# Editing a nanobody against a Parvularcula BlaI/MecI/CopY regulator

The target was a BlaI/MecI/CopY family transcriptional regulator from Parvularcula.

Target sequence: MQSDPSETELRLLKVLWPEGRLSAREIHDAAAVDTGWSFSTTRKTLERMEAKGLIAAEPLHGIKTFVPLRSKLDVVGGLVTRFARNVLDLDGPLPAAAFTGSRLLDEGEAEELEQLLRDLSEGEGDA

Starting nanobody, numbered sequentially along its chain: DVQLVESGGGLVQPGGSLRLSCAASESIIRHFSIAWYRQGPGEQRELVAVISTTDYEKYADSVKGRFTISRDNAKNMVYLLMSNLRPEDTAVYYCNRLNGEPWGQGTQVTVSS

In silico complex, binder last:
Amino acid sequence: MQSDPSETELRLLKVLWPEGRLSAREIHDAAAVDTGWSFSTTRKTLERMEAKGLIAAEPLHGIKTFVPLRSKLDVVGGLVTRFARNVLDLDGPLPAAAFTGSRLLDEGEAEELEQLLRDLSEGEGDA
Amino acid sequence: DVQLVESGGGLVQPGGSLRLSCAASESIIRHFSIAWYRQGPGEQRELVAVISTTDYEKYADSVKGRFTISRDNAKNMVYLLMSNLRPEDTAVYYCNRLNGEPWGQGTQVTVSS
């Protein structure tokens, strides 16, 4: 079963998704504005994320870089689905309108997420 | 649960090539990293290759340079091209979302003289 990111790990994914590839230092500098973390904390978090399959490490020009292995919609879709099902007891997927005002999801992404959630919901029903 | 179906396995001689296919029933494969795994007789399932949604590829050391993973989002397909096959590549091959469940039936690859 795929692991959800912790709140901490999600913060680093949000930094990584727009860029696609960043070094540990670059991730840290972007995230530290909001967190105040030491570089050691960022590195330990990246190690956990790699172990969980959220990111992969790849050397580029002699520098270790990281790329996401889980897309924004994959991660957000899983989190929202579990929340809707387990917390709100909803029978169906959340509509795109539920994401209005998001700074993470634009309008097109919200619509794409709604479709993904419908597709995943139909697949679950068949088990 | 996303169901992925493996195909393309068979019997091949050492040094030969084979292409495995991984298909989903829904147009969703573009949202996930997809991985090929294999399990030999009496062995644990092991990761063989991964392709991310941005086409980053990663391979187990035992197959680097011989196997190539690719994706075709328009066809909702992921492929594993296996070249220069060796007897130790004999296994049931599975595709799945990276670290996902459940597992399909897999496709048998047998490399034998």

All structures here were computed rather than measured, so every effect on binding is a prediction.

## Round 1: L98V

Taken alone, the L98V variant was predicted to bind about as tightly as the starting design, which remained the reference. In the binder's CDR3, Leu98 had rested against target Leu69, whereas valine leaned on target Gly53 and kept the backbone hydrogen bond to target Gln2. Binder Ser33 picked up packing against Leu69, and binder Glu26 no longer sat near the like charges of target Asp119 and Glu122, but binder Asn99 lost its backbone bond to Gln2. These small changes seemed to cancel.

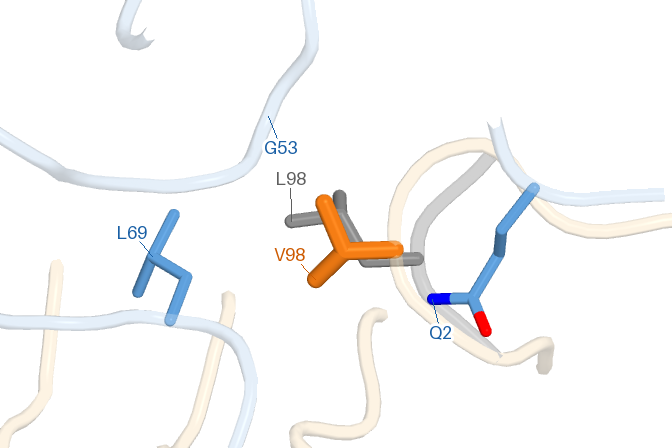
L98V, with the old side chain in gray, the new one in orange, and target Gln2, Gly53 and Leu69 in blue. Throughout, dashed lines are the polar contacts of just the one model drawn; the text goes by what most predictions agree on, which may be fewer bonds.

## Round 2: S27R

Relative to the reference, S27R was predicted to bind better, and it became the new reference. Ser27, in the binder's CDR1, had made no consistent contact. Arginine formed salt bridges with target Glu112 and Asp119 and lay along Gln115 and Leu116 between them. A long, positive side chain apparently suited this acidic helix face.

Nearby, binder His31 gained a hydrogen bond to Glu112 and contact with target Leu73, and binder Val2 reached target Gly123. Binder Ile28 came off Leu116, and binder Glu26 left its acidic neighbours, though that relief had brought no net gain in round 1.

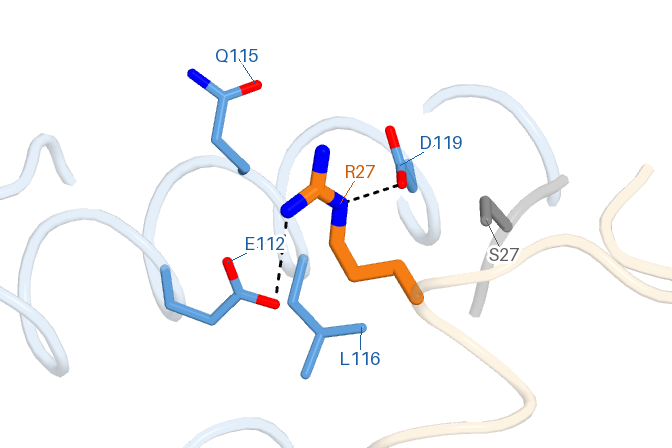
S27R beside target Glu112, Gln115, Leu116 and Asp119.

## Round 3: S52T

The binder was changed by S52T, with essentially no net effect on predicted binding, so the reference stood. Ser52 in CDR2 had only grazed target Pro68 and Leu69, and threonine, with its extra methyl group, settled against Leu69. Binder Tyr56 gained a hydrogen bond to target Glu58 and binder Lys58 met target Ala56, while binder Val2 left target Gly123. There seemed to be room for a slightly larger residue, but little reward.

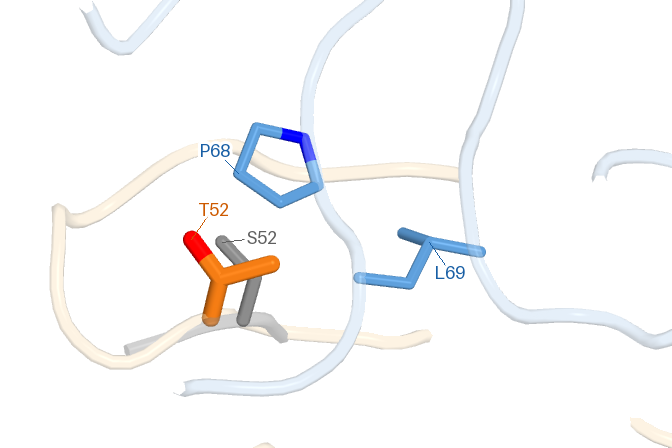
S52T next to target Pro68 and Leu69.

## Round 4: Y56N/R97K

The Y56N/R97K variant engaged the target far less strongly in the prediction than the reference did, and was dropped. Tyr56 in CDR2 had covered target Ala56, Glu58, Val67 and Leu69, a patch formed mostly by strands, while Arg97 in CDR3 had just brushed target Leu120. The variant could not be placed reliably, so its contacts were unknown. Losing the broad aromatic ring was a plausible cause, but the two edits could not be separated.

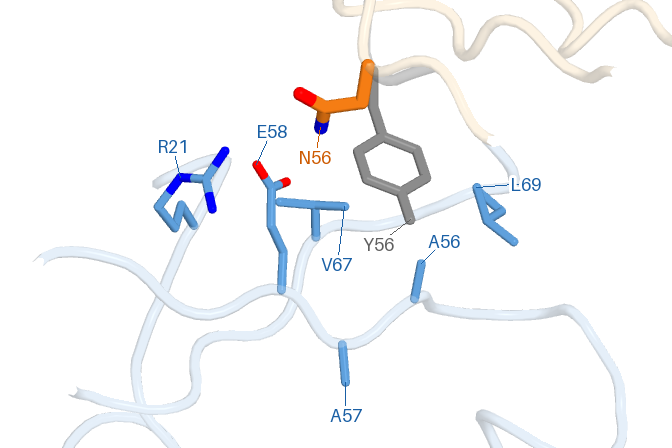
Y56N laid onto the earlier design's pose, with target Ala56, Glu58, Val67 and Leu69.

## Round 5: I28G/Y56G

With the reference as the baseline, I28G/Y56G sharply lowered predicted affinity and was not kept. No trustworthy arrangement of the complex emerged. Glycine removed the ring that binder Tyr56 had laid on the target's strands, along with the side chain of binder Ile28, which had lightly touched target Leu120. The glycines might also have loosened CDR1 and CDR2, and either edit could have contributed.

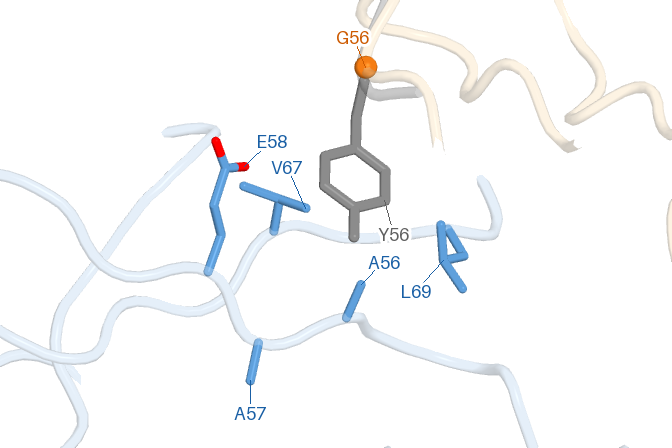
Y56G superimposed on the earlier design's pose, facing target Ala56, Glu58, Val67 and Leu69.

## Round 6: F32I/Y56R

Once F32I/Y56R was made, the modelled interaction was severely undermined, and the reference was retained. Phe32 in CDR1 had sat against Asp74, Leu116 and Leu120 on the target's helices, so the pair took an aromatic ring from both the helical and the strand patches. The variant had no dependable binding mode. Neither branched isoleucine nor flexible, charged arginine was likely to reproduce a ring's packing, though their shares of the loss were unresolved.

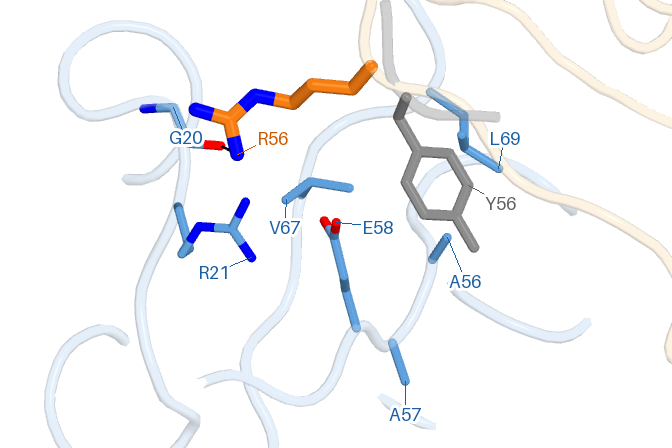
Y56R among target Arg21, Ala56, Glu58, Val67 and Leu69.

## Round 7: R27L

On its own, R27L was expected to bind far less tightly than the reference, and arginine stayed. Leucine could not form the salt bridges to target Glu112 and Asp119, and the binder's placement became uncertain. Lost charge was probably only part of the explanation, since the starting design had docked with serine here. A nonpolar side chain facing the carboxylates may have been worse than a small polar one.

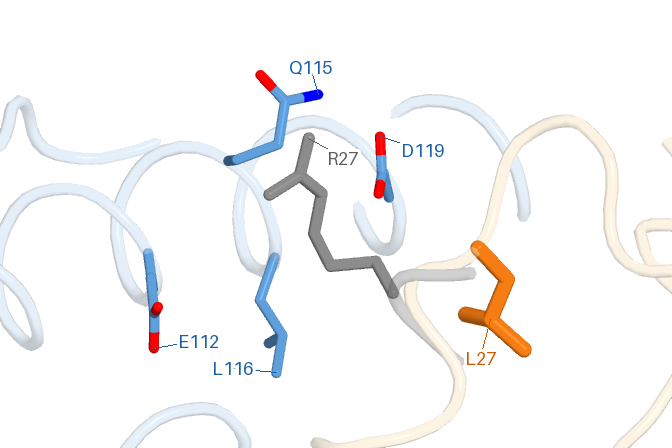
R27L alongside target Glu112, Gln115, Leu116 and Asp119.

## Round 8: R30L/L98W

Compared with the reference, R30L/L98W was predicted to bind better, and both edits were carried forward. In CDR1, Arg30 gave up a salt bridge to target Glu112, which leucine scarcely reached. In CDR3, tryptophan kept the packing of Leu98 against target Leu69 and spread onto target Gly53 and Arg70. It also hydrogen bonded to the Gly53 backbone, while its own backbone bonded to target Gln2.

An indole offers both a wide surface and a hydrogen bond donor, a plausible fit for these target loops, but neither edit was tested alone. The Arg30 salt bridge was at least dispensable in this pairing, perhaps because binder Arg27 and His31 already engaged Glu112.

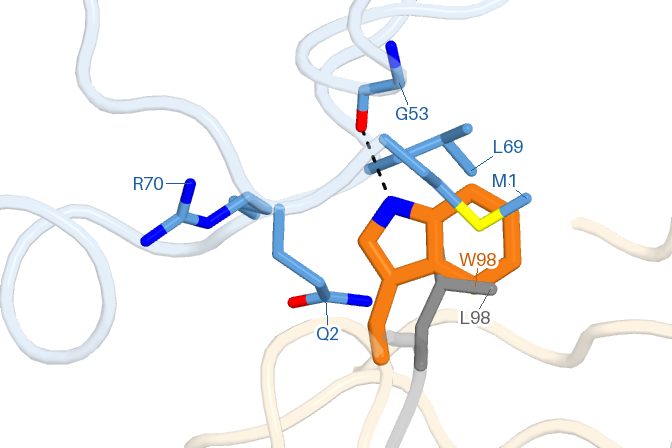
L98W with target Gln2, Gly53, Leu69 and Arg70.

## Round 9: S33L

The binder was changed by S33L, and a large impairment of predicted binding followed, so serine was kept. Ser33 in CDR1 had hydrogen bonded to the backbone of target Leu69, and leucine could only press against that residue. Binder Trp98 also lost its hydrogen bonds to target Gln2 and Gly53, and binder Tyr56 came off target Val67. The added bulk appeared to disturb the neighbouring loops as well as costing a polar contact.

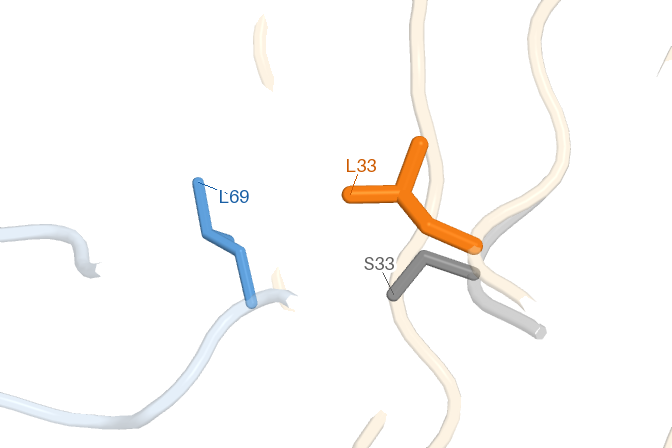
S33L beside target Leu69.

## Round 10: F32L

The F32L variant was computed to engage the target much less strongly than the reference, and was discarded. No convincing docked position was found. This time the loss of the binder's ring from target Asp74, Leu116 and Leu120 was isolated. Because leucine is also hydrophobic, the result suggested that this site needed phenylalanine's size and flat shape.

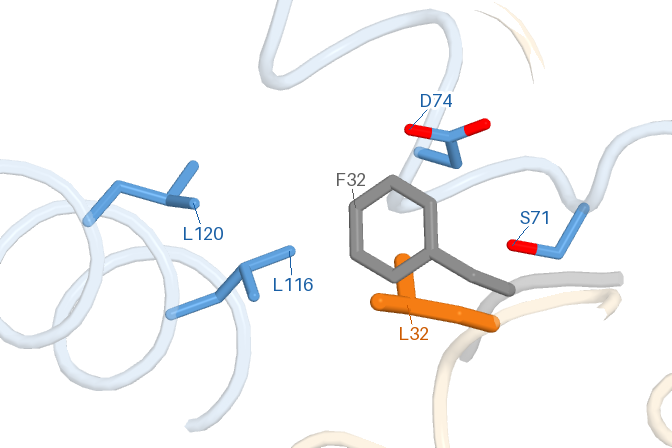
F32L among target Ser71, Asp74, Leu116 and Leu120.

## Round 11: R27V

Against the reference baseline, R27V greatly lowered predicted affinity and was not adopted. The complex could not be modelled with confidence. Valine had neither arginine's charge for target Glu112 and Asp119 nor its length to lie along Gln115 and Leu116. As with leucine, a nonpolar group seemed poorly matched to this acidic surface.

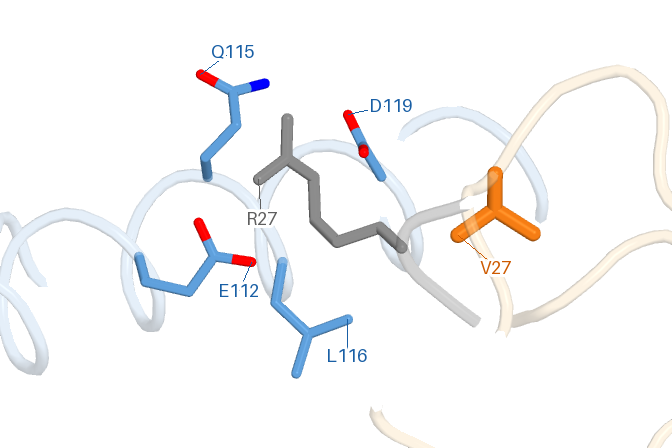
R27V laid onto the earlier design's pose, near target Glu112, Gln115, Leu116 and Asp119.

## Round 12: R97T

Once R97T was made, the predicted interaction was badly weakened, leaving the reference unchanged. Binder Arg97 had made only glancing contact with target Leu120, and the variant gave no reliable structure to compare. The contacts did not explain so large a loss. Arginine may have helped shape the base of CDR3, but that was conjecture.

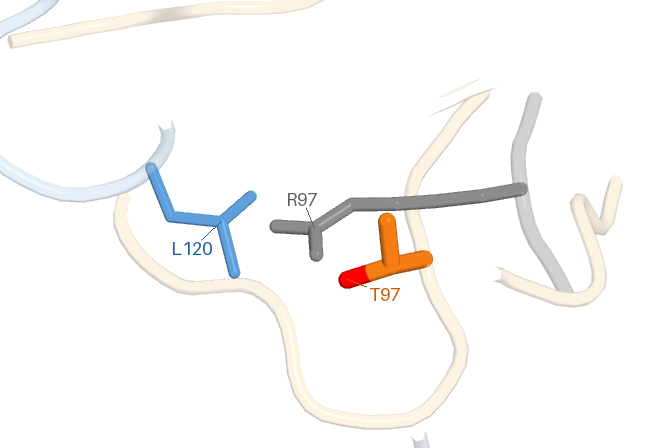
R97T near target Leu120.

## Round 13: R27S/H31F

The R27S/H31F variant was predicted to bind less tightly than the reference, and was set aside. Binder Ser27 made a hydrogen bond to target Asp119 in place of arginine's salt bridges and packing. Binder Phe31 kept histidine's backbone bond to target Ser71 and its contacts with target Leu73, Glu112 and Leu116, but could not hydrogen bond to Glu112. Binder Trp98 also lost its backbone bond to target Gln2.

Either edit could have caused the decline. It was milder than with leucine or valine at position 27, consistent with a preference for polar residues there.

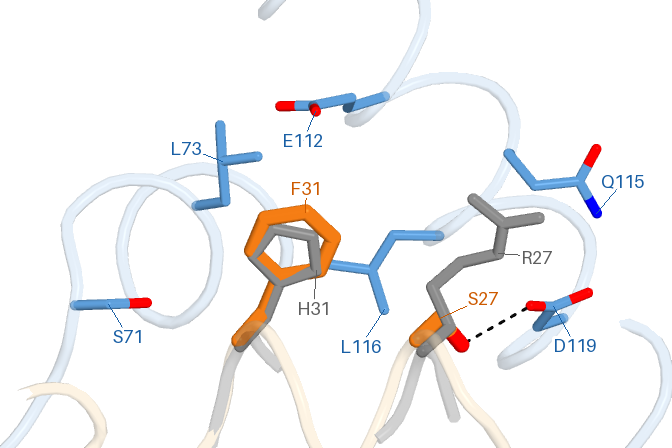
R27S/H31F with target Ser71, Leu73, Glu112, Gln115, Leu116 and Asp119.

## Round 14: R97I

Relative to the reference, R97I was expected to bind far worse, and it was rejected. Isoleucine might have seemed a natural partner for target Leu120, yet the binder found no well-defined position. Both threonine and isoleucine branch close to the backbone, so the trouble could have been their shape or the absence of arginine. The slight original contact could not settle which.

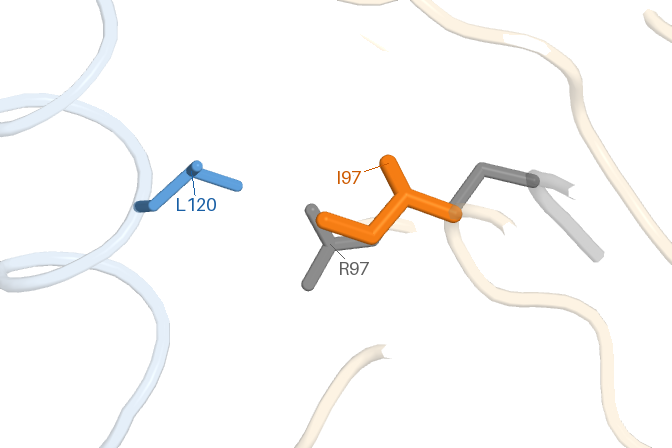
R97I beside target Leu120.

## Round 15: N99L

The binder was changed by N99L, and predicted binding was enhanced, making this the new reference. Asn99 in CDR3 had lain against target Gln2, bonded to it through the backbone, and hydrogen bonded to target Asp74. Leucine exchanged all of that for packing against target Gly53, and binder Trp98 lost its backbone bond to Gln2 too.

The contacts alone did not predict a gain. Possibly the polar bonds were worth little in competition with water, particularly at the target's N-terminus, and covering Gly53 with a nonpolar group was worth more.

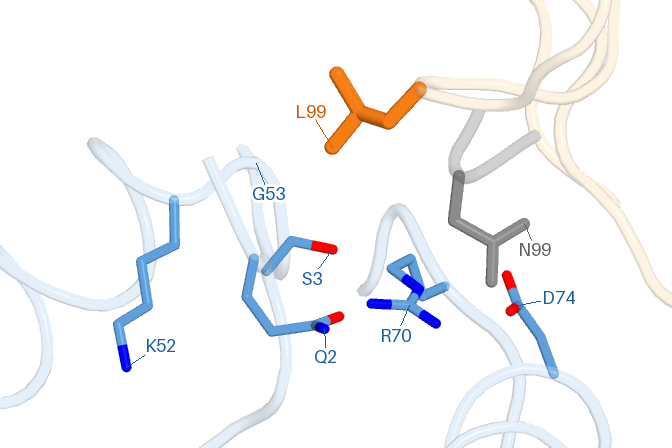
N99L among target Gln2, Lys52, Gly53, Arg70 and Asp74.

## Round 16: Y56D

As modelled, the Y56D variant engaged the target far less strongly than the reference did, and tyrosine was retained. No credible complex was obtained. Aspartate was too short to cover the target's strand patch and would have brought a negative charge near target Glu58. This edit isolated binder position 56, and the earlier pairs containing asparagine, glycine or arginine were consistent with the missing ring being a shared problem.

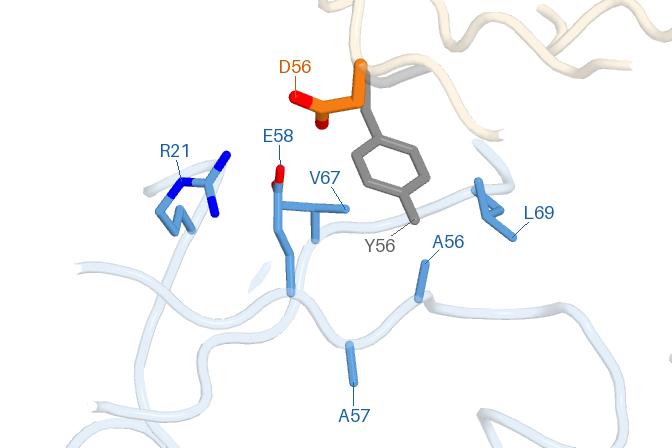
Y56D superimposed on the earlier design's pose, with target Ala56, Glu58, Val67 and Leu69.

## Round 17: S52L

With the reference as the baseline, S52L steeply lowered predicted affinity and was not kept. Where serine had hardly met the target, leucine packed against target Val67 and Leu69. Binder Tyr56 gained a hydrogen bond to target Glu58 and binder Trp98 touched target Arg70, but Tyr56 lost its packing against target Ala56 and Leu69. Threonine had allowed the same hydrogen bond without those losses, so leucine probably crowded the tyrosine out of place.

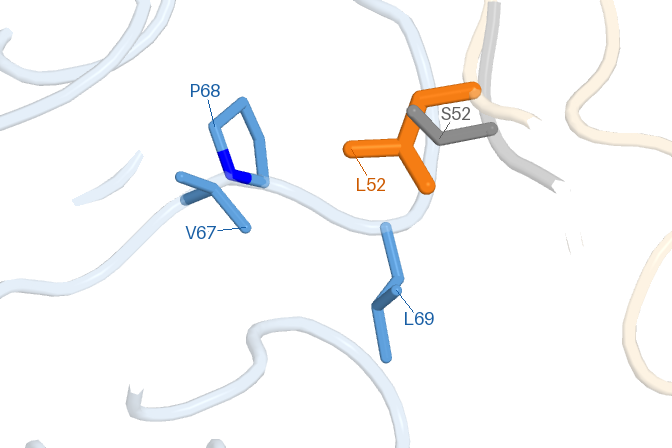
S52L next to target Val67, Pro68 and Leu69.

## The final design

The best design was the reference from round 15. It carried S27R/R30L/L98W/N99L and was predicted to bind far better than the start, with a confidently modelled interface.

Final sequence: DVQLVESGGGLVQPGGSLRLSCAASERIILHFSIAWYRQGPGEQRELVAVISTTDYEKYADSVKGRFTISRDNAKNMVYLLMSNLRPEDTAVYYCNRWLGEPWGQGTQVTVSS

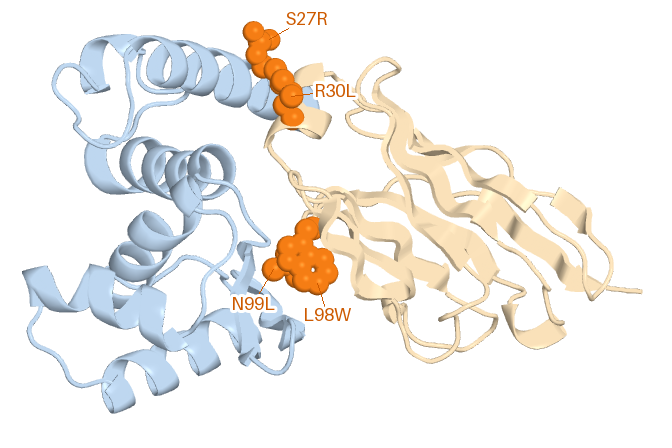
The whole final complex, with the target in pale blue, the binder in pale orange and the side chains that differ from the start as orange spheres.

## What this target wants from a binder

On the target's helices, the predictions favored a long, positive side chain at binder position 27, bridging target Glu112 and Asp119. Beside it, binder His31 combined packing with hydrogen bonding, and binder Phe32 supplied an aromatic ring against target Leu116 and Leu120.

On the target's strands and loops, they favored another ring at binder Tyr56, a small hydrogen bonding serine at binder position 33 for the backbone of target Leu69, and nonpolar cover for target Gly53. That cover came from binder Leu99 and Trp98, the latter tested only together with Leu30. Binder Arg97, which rested against target Leu120 in the final model, was best left alone.

The predictions disfavored aliphatic residues at binder position 27, removal of the rings at 32 and 56, and branched replacements at 97. They also disfavored leucine's bulk at 33 and 52, where new packing came at the expense of contacts made by the binder's neighbouring aromatic residues.